User: The target is the crossover junction endodeoxyribonuclease RuvC from Rhodopseudomonas palustris: MTQPPNRQPVRILGIDPGLRRTGWGVIESEGNRLVFIGCGSVEPPDTLPLAERLLAIHRGLAKVLADFAPDEAAVEQTFVNKDAGATLKLGQARGVAMLAPAMVGLSVAEYAPNLVKKTVVGAGHADKNQIQMMLKILLPKAEPPSADAADALAVAITHAHHRVAAARLKAVGA

The starting design is a 73-residue minibinder: DKLEILQEEAVKLMQLFFNAKEEGADIDVILEILRKILRVAKLIAKETGNDEIYRAIKELYTERKEKKERRNQ

The two are predicted to dock like this:
Amino acid sequence: MTQPPNRQPVRILGIDPGLRRTGWGVIESEGNRLVFIGCGSVEPPDTLPLAERLLAIHRGLAKVLADFAPDEAAVEQTFVNKDAGATLKLGQARGVAMLAPAMVGLSVAEYAPNLVKKTVVGAGHADKNQIQMMLKILLPKAEPPSADAADALAVAITHAHHRVAAARLKAVGA
Amino acid sequence: DKLEILQEEAVKLMQLFFNAKEEGADIDVILEILRKILRVAKLIAKETGNDEIYRAIKELYTERKEKKERRNQ
């Protein structure tokens, strides 16, 4: 292939994992055009045991997958922080966030937070306000109800920009 | 179609602004980029009836212009 497929829309699910709140966002991408489809978050009750909170995340994402039928999925990578307990719980939520789309046969790409920021804002250390400002321009119909939903849309946009390169690397076995 | 072109230009200019800011670009470069964004944002507001982007960028421009004026005093 000398060029990527052009003008064929692809529907992308972006996920910002979190045990308390997992953000999701769905867009369509065709060339440089981005179209907002939907966004939201899954918020398991914090009174539930861990396993039931993880199950709630899985079930919420399974519903999104069924309702929107995305073609590809993208999840934000986790950085280890000083709080080992919080890092472990985020890793558990992230595992579920990757598993759900994989179970329905989607490829699941991963993107570092600084790449998400660089792609959306043009700067690797962008703050939340800068991301939200760019989302208003990039996806004017989106009204994300939470920062996690906004971040999930940013992950989806990042995938839209990088998906051809990511697919080529995977096919080569890199 | 016309709106899509304006929005693509606004994205490129906003990304240039944020990148230049992170790289520590000269204040005159920052102000020039913001002026270009204002022109595009004004056209977007005319096409959509929504001046939210224009107002936000004008605030950034005013802050930076005031910073330059204080430095020159």
């Amino acid at each position: 292939m000398t060029q990527p497929p052009n003008r064929q829309p692809v529907r992308i699910l972006g996920i910002d994992p979190g045990l308390r709140r997992t953000g999701w966002g769905v867009i369509e991408s065709e060339g440089n055009r981005l179209v907002f489809i939907g966004c939201g978050s899954v918020e398991p009750p914090d009174t539930l045991p861990l396993a039931e909170r993880l199950l709630a995340i899985h079930r919420g994402l399974a519903k999104v997958l069924a309702d929107f039928a995305p073609d590809e999925a993208a999840v934000e990578q986790t950085f280890v922080n000083k709080d080992a307990g919080a890092t472990l719980k985020l890793g558990q939520a992230r595992g579920v966030a990757m598993l759900a789309p994989a179970m329905v046969g989607l490829s699941v790409a991963e993107y570092a937070p600084n790449l998400v920021k660089k792609t959306v804002v043009g700067a690797g250390h962008a703050d939340k306000n800068q991301i939200q400002m760019m989302l208003k321009i990039l996806l004017p119909k989106a009204e994300p109800p939470s920062a996690d939903a906004a971040d999930a849309l940013a992950v989806a946009i990042t995938h839209a920009h990088h998906r051809v390169a990511a697919a080529r690397l995977k096919a080569v076995g890199a | 179609d016309k709106l899509e072109i304006l929005q693509e230009e606004a994205v490129k200019l906003m990304q240039l602004f944020f990148n230049a800011k992170e790289e520590g670009a000269d204040i005159d470069v920052i102000l020039e980029i913001l002026r270009k964004i204002l022109r595009v944002a004004k056209l977007i507001a005319k096409e959509t009836g929504n001046d939210e982007i224009y107002r936000a960028i004008k605030e950034l421009y005013t802050e930076r212009k005031e910073k330059k004026e204080r430095r020159n005093q």

Where does it sit?

Expert: Binder helices 1 and 3 meet a largely hydrophobic helical surface of the target, including Val121, Met133, Met134, Ile137 and Leu138. The target's Gly122 to Ala126 loop offers backbone hydrogen bonds, and its Arg33 and Lys136 supply positive charge. All structures and binding effects here are computed and would need experimental confirmation.

User: With the starting design as the reference, does E8Y+A10P+N19Q gain or lose affinity?

Expert: It loses predicted affinity. Binder Tyr8 rests against target Asn32, but the longer Gln19 loses Asn19's hydrogen bond to the target's Gly122 backbone. Pro10 may also distort helix 1, so the cause is unresolved.

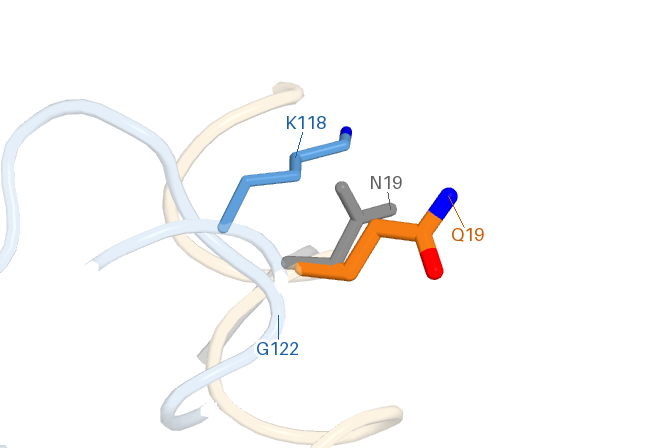
N19Q near target Lys118 and Gly122, with the old side chain gray, the new one orange and target residues blue. Here and below, any dashes link polar atoms that lie close in one sampled model; the text goes by what most predictions agree on, which may be fewer bonds.

User: Does Q7V leave binding unchanged?

Expert: No, predicted binding goes down. Binder Gln7 grazes target Ile137 and Pro140, whereas Val7 packs against Ile137. That added packing doesn't explain the loss, though valine's weak helix preference might.

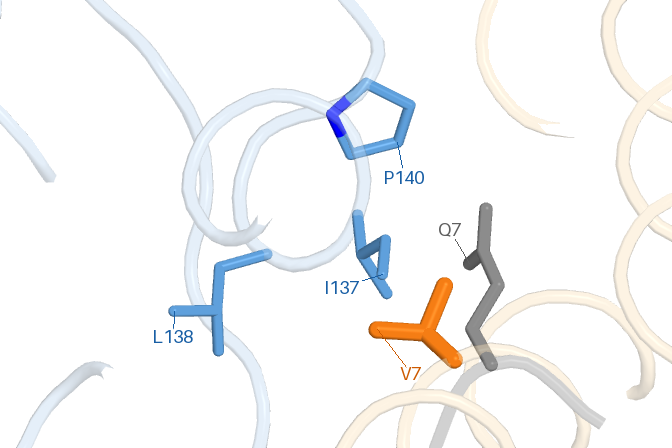
Q7V near target Ile137, Leu138 and Pro140.

User: Gain, loss or no change from Q15S+F18V+E52Y?

Expert: A large predicted loss, with no reliable bound structure. In the reference, binder Gln15 hydrogen-bonds to the backbone of target Thr119 and Val120, Phe18 covers target Val121, Gln130 and Met134, and Glu52 pairs with target Lys136. The replacements sacrifice reach, bulk and charge, respectively, and any could matter.

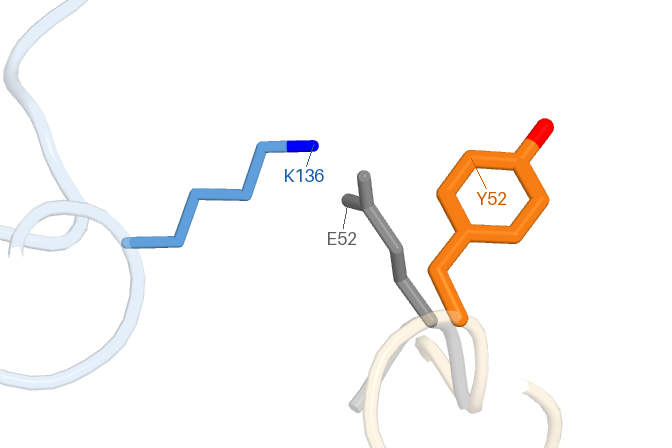
E52Y near target Lys136, overlaid on the reference pose.

User: What's E4L+V11L+Q15N likely to do to binding?

Expert: Likely diminish it greatly, and the model finds no convincing placement. Binder Leu4 has no charge to complement target Arg33, Leu11 may crowd target Met134 and Leu138 where Val11 fits, and Asn15 may fall short of the backbone Gln15 reaches.

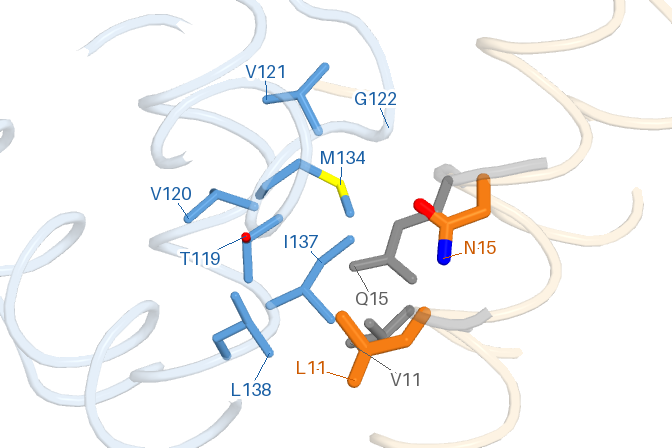
Q15N and V11L near target Thr119 to Gly122, Met134, Ile137 and Leu138.

User: Does A56M gain or lose affinity?

Expert: It gains predicted affinity and becomes the reference. Binder Ala56 hardly reaches target Met133, while Met56 lies against both Met133 and Lys136. Neighboring contacts shift, with binder Phe18 and Leu60 replacing Met14 against Met133. The long, flexible side chain probably fills space that alanine leaves empty.

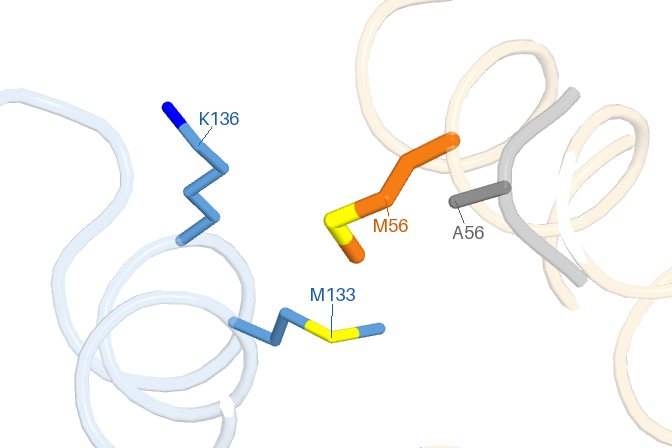
A56M near target Met133 and Lys136.

User: Does Q15V+I53F leave binding unchanged?

Expert: No, modelled binding goes down. Binder Phe53 keeps Ile53's contact with target Ile137, which also picks up binder Gln7 and Ala10. However, Val15 touches target Gly122 without Gln15's hydrogen bonds, and binder Glu4 loses its salt bridge to target Arg33. Those polar losses plausibly outweigh the new contacts.

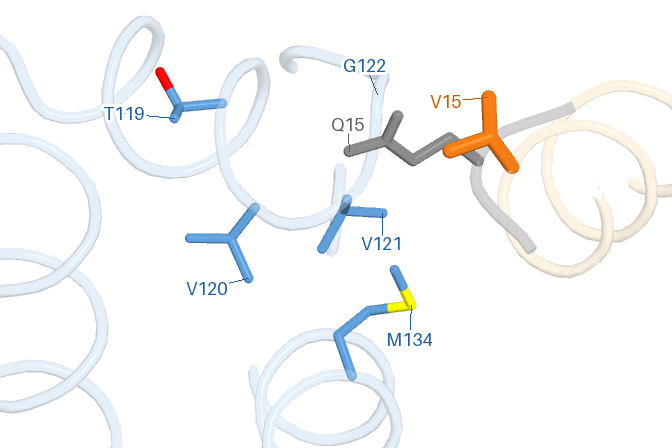
Q15V near target Thr119 to Gly122 and Met134.

User: Gain, loss or no change from Q7R+I53V?

Expert: A predicted gain, making this the reference. Binder Arg7 packs against target Pro140, which Gln7 only brushes, and the smaller Val53 still meets target Ile137. Arginine's long hydrocarbon stem may suit the proline ring, but neither mutation can be credited alone.

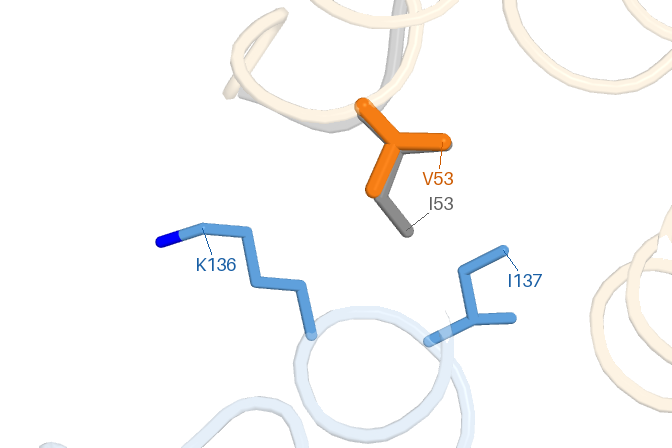
I53V near target Lys136 and Ile137.

User: What's N19H+M56L likely to do to binding?

Expert: Likely diminish it, according to the prediction. Binder His19 loses the hydrogen bond to target Gly122, and Leu56 leans on target Lys136 instead of Met133, which binder Met14 now contacts. Either the missing bond or leucine's shorter, branched shape could be responsible.

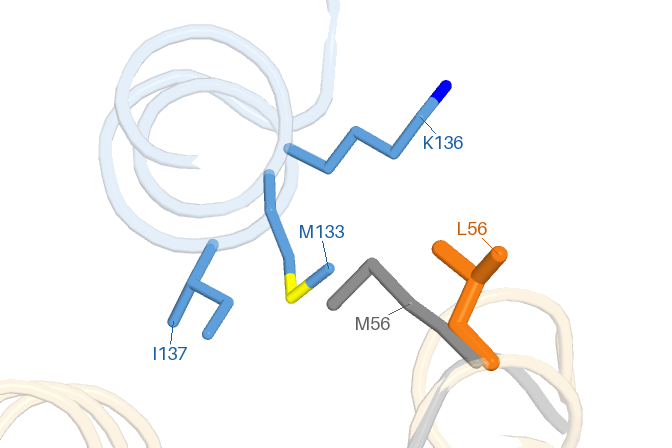
M56L near target Met133, Lys136 and Ile137.

User: Does A10G+Q15L+L60N gain or lose affinity?

Expert: It loses much predicted affinity, and its position on the target is uncertain. Binder Leu15 cannot make Gln15's side-chain hydrogen bonds, Asn60 puts a polar group where Leu60 meets target Met133, and Gly10 may loosen helix 1.

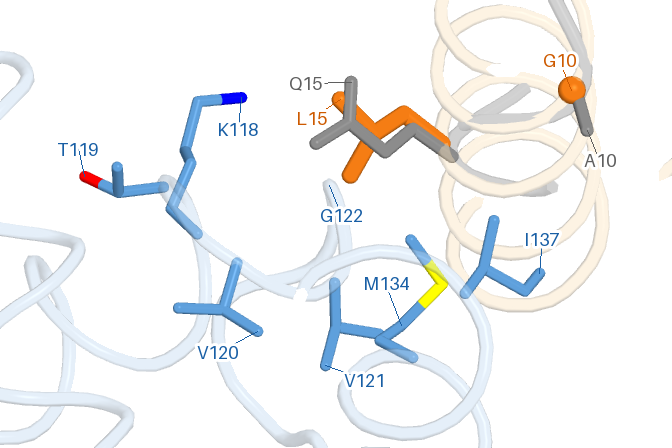
Q15L and A10G near target Lys118 to Gly122, Met134 and Ile137, overlaid on the reference pose.

User: Does V53W leave binding unchanged?

Expert: No, computed binding goes down sharply. Binder Trp53 contacts target Ile137 just as Val53 does, so the contacts offer no explanation. The large ring may be too bulky here.

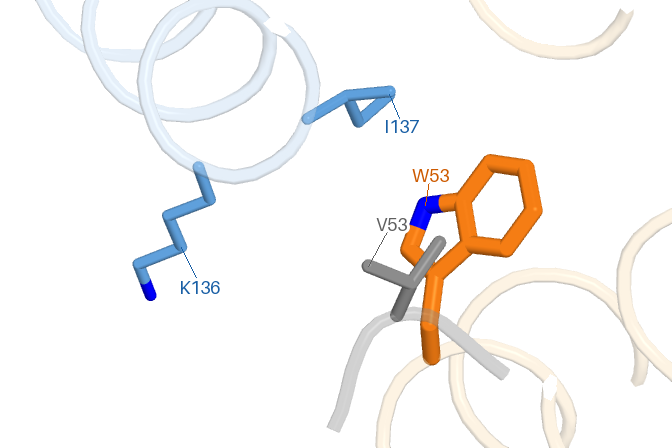
V53W near target Lys136 and Ile137.

User: Gain, loss or no change from F18H+K21G?

Expert: A large predicted loss, with no dependable complex. Binder Phe18 spans target Val121, Gln130, Met133 and Met134, a mostly nonpolar patch that probably suits histidine poorly. Binder Lys21 only skims target Gln130, but glycine there could weaken the helix.

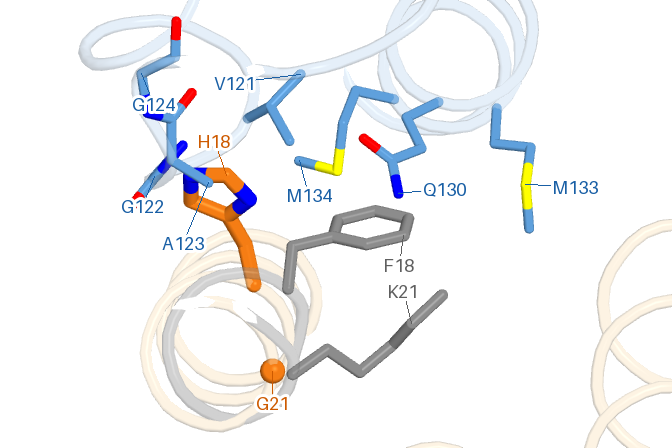
F18H and K21G near target Val121 to Gly124, Gln130, Met133 and Met134, overlaid on the reference pose.

User: What's D1S+K21L+Q73N likely to do to binding?

Expert: Likely enhance it, by prediction, so this becomes the reference. The binder's terminal residues make no lasting target contact before or after, and Leu21 gives up Lys21's faint touch on target Gln130. The contacts don't account for the gain.

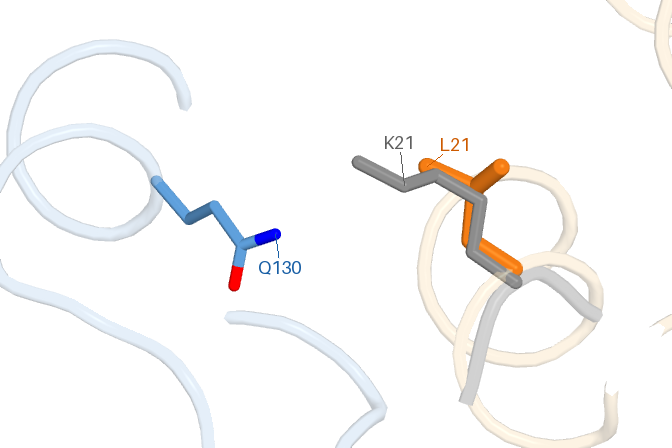
K21L near target Gln130.

User: Does E4D+V53I gain or lose affinity?

Expert: Neither; predicted affinity is about the same, and the reference stays. Binder Asp4 is shorter than Glu4 and loses the salt bridge to target Arg33, while Ile53 keeps the contact with target Ile137. Unless the effects cancel, that bridge is dispensable and either branched residue suits position 53.

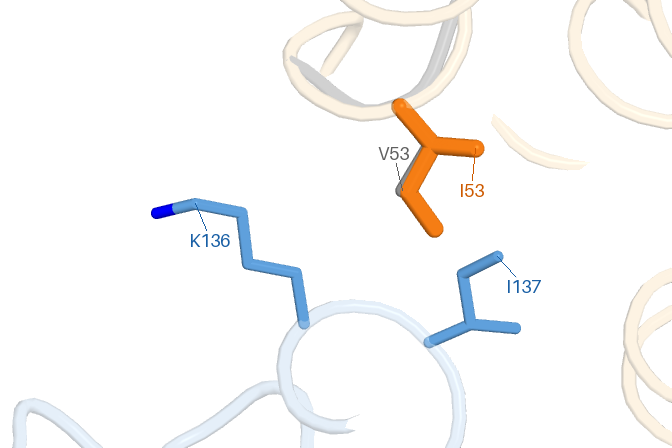
V53I near target Lys136 and Ile137.

User: Does E4R+E22M+V53I leave binding unchanged?

Expert: No, predicted binding goes down steeply. Binder Arg4 puts positive charge beside target Arg33. Met22 packs against target Ala123 and His125 but lacks Glu22's hydrogen bonds to the Gly124 and His125 backbone. Binder Ile53 still meets target Ile137 and appears tolerated in the previous variant, so the other two mutations are likelier causes.

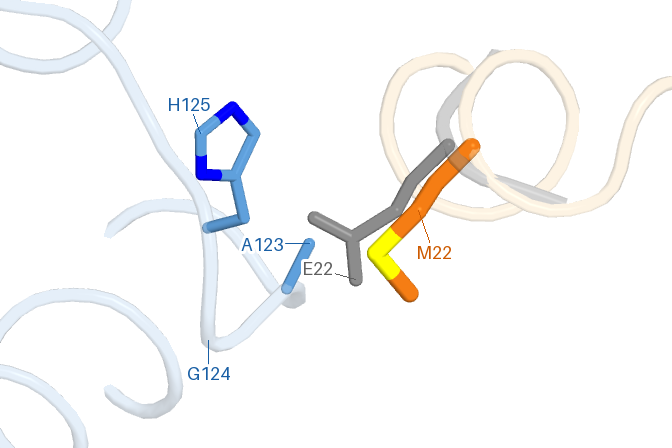
E22M near target Ala123, Gly124 and His125.

User: Gain, loss or no change from I5M+I30L?

Expert: A predicted gain, and this becomes the reference. Neither binder position touches the target consistently, before or after, but binder Met56 gains packing against target Lys136. The effect may be indirect, through the fit of the binder's helices.

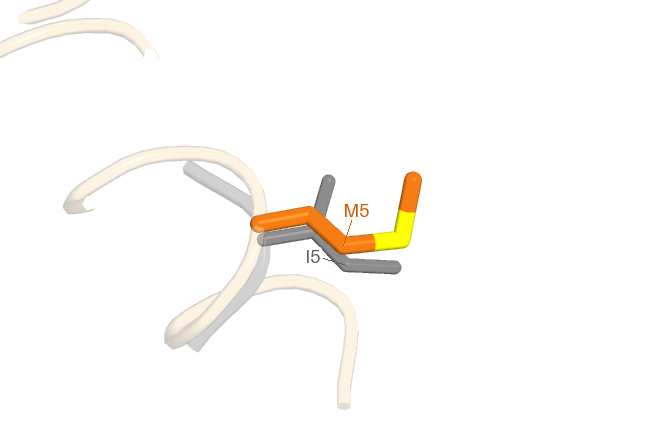
I5M, with no target residue close enough to draw.

User: What's E4Q+M14Y likely to do to binding?

Expert: Likely diminish it greatly, with no trustworthy pose predicted, so the reference stays. Binder Gln4 cannot form a salt bridge with target Arg33, and Tyr14 puts a rigid ring where Met14 fits against target Met134 and Ile137. Since Asp4 seems to manage without the bridge, tyrosine is the stronger suspect, though it isn't tested alone.

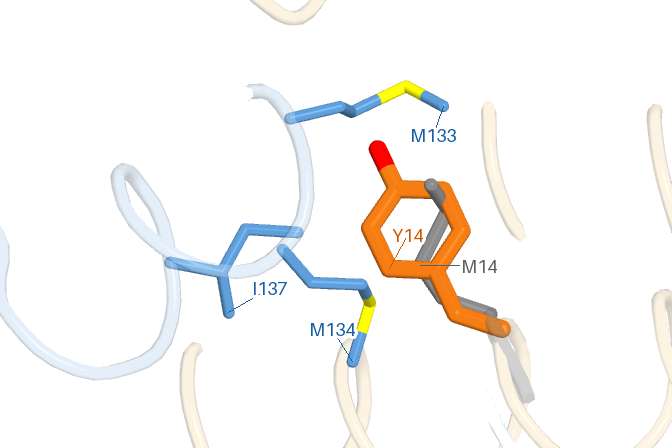
M14Y near target Met133, Met134 and Ile137.

User: Which design is best overall?

Expert: The one carrying D1S+I5M+Q7R+K21L+I30L+I53V+A56M+Q73N, which is predicted to bind far better than the start and has a confidently modelled interface: SKLEMLREEAVKLMQLFFNALEEGADIDVLLEILRKILRVAKLIAKETGNDEVYRMIKELYTERKEKKERRNN

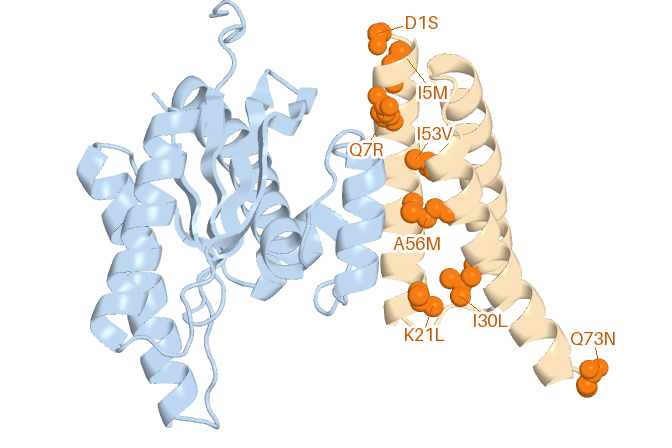
The final complex, with the target pale blue, the binder pale orange and side chains that differ from the start as orange spheres.

User: What does this target want from a binder?

Expert: The predictions favor a close hydrophobic fit around target Met133, Met134, Ile137 and Leu138. The binder supplies it with compact Val11, flexible Met14, aromatic Phe18, valine or isoleucine at 53, and long Met56, the only gain traced to a single mutation.

They also favor polar side chains that reach the target's exposed backbone: binder Gln15 to Thr119 and Val120, Asn19 to Gly122, and Glu22 to Gly124 and His125. Every variant altering these fares worse, though always alongside other mutations. At the edges, binder Arg7 rests on target Pro140, while Glu4 and Glu52 complement target Arg33 and Lys136.

The predictions argue against tryptophan at binder position 53 and valine at 7. More tentatively, they disfavor tyrosine at 14, smaller or polar residues at 18, positive charge facing target Arg33, and proline or glycine within helix 1.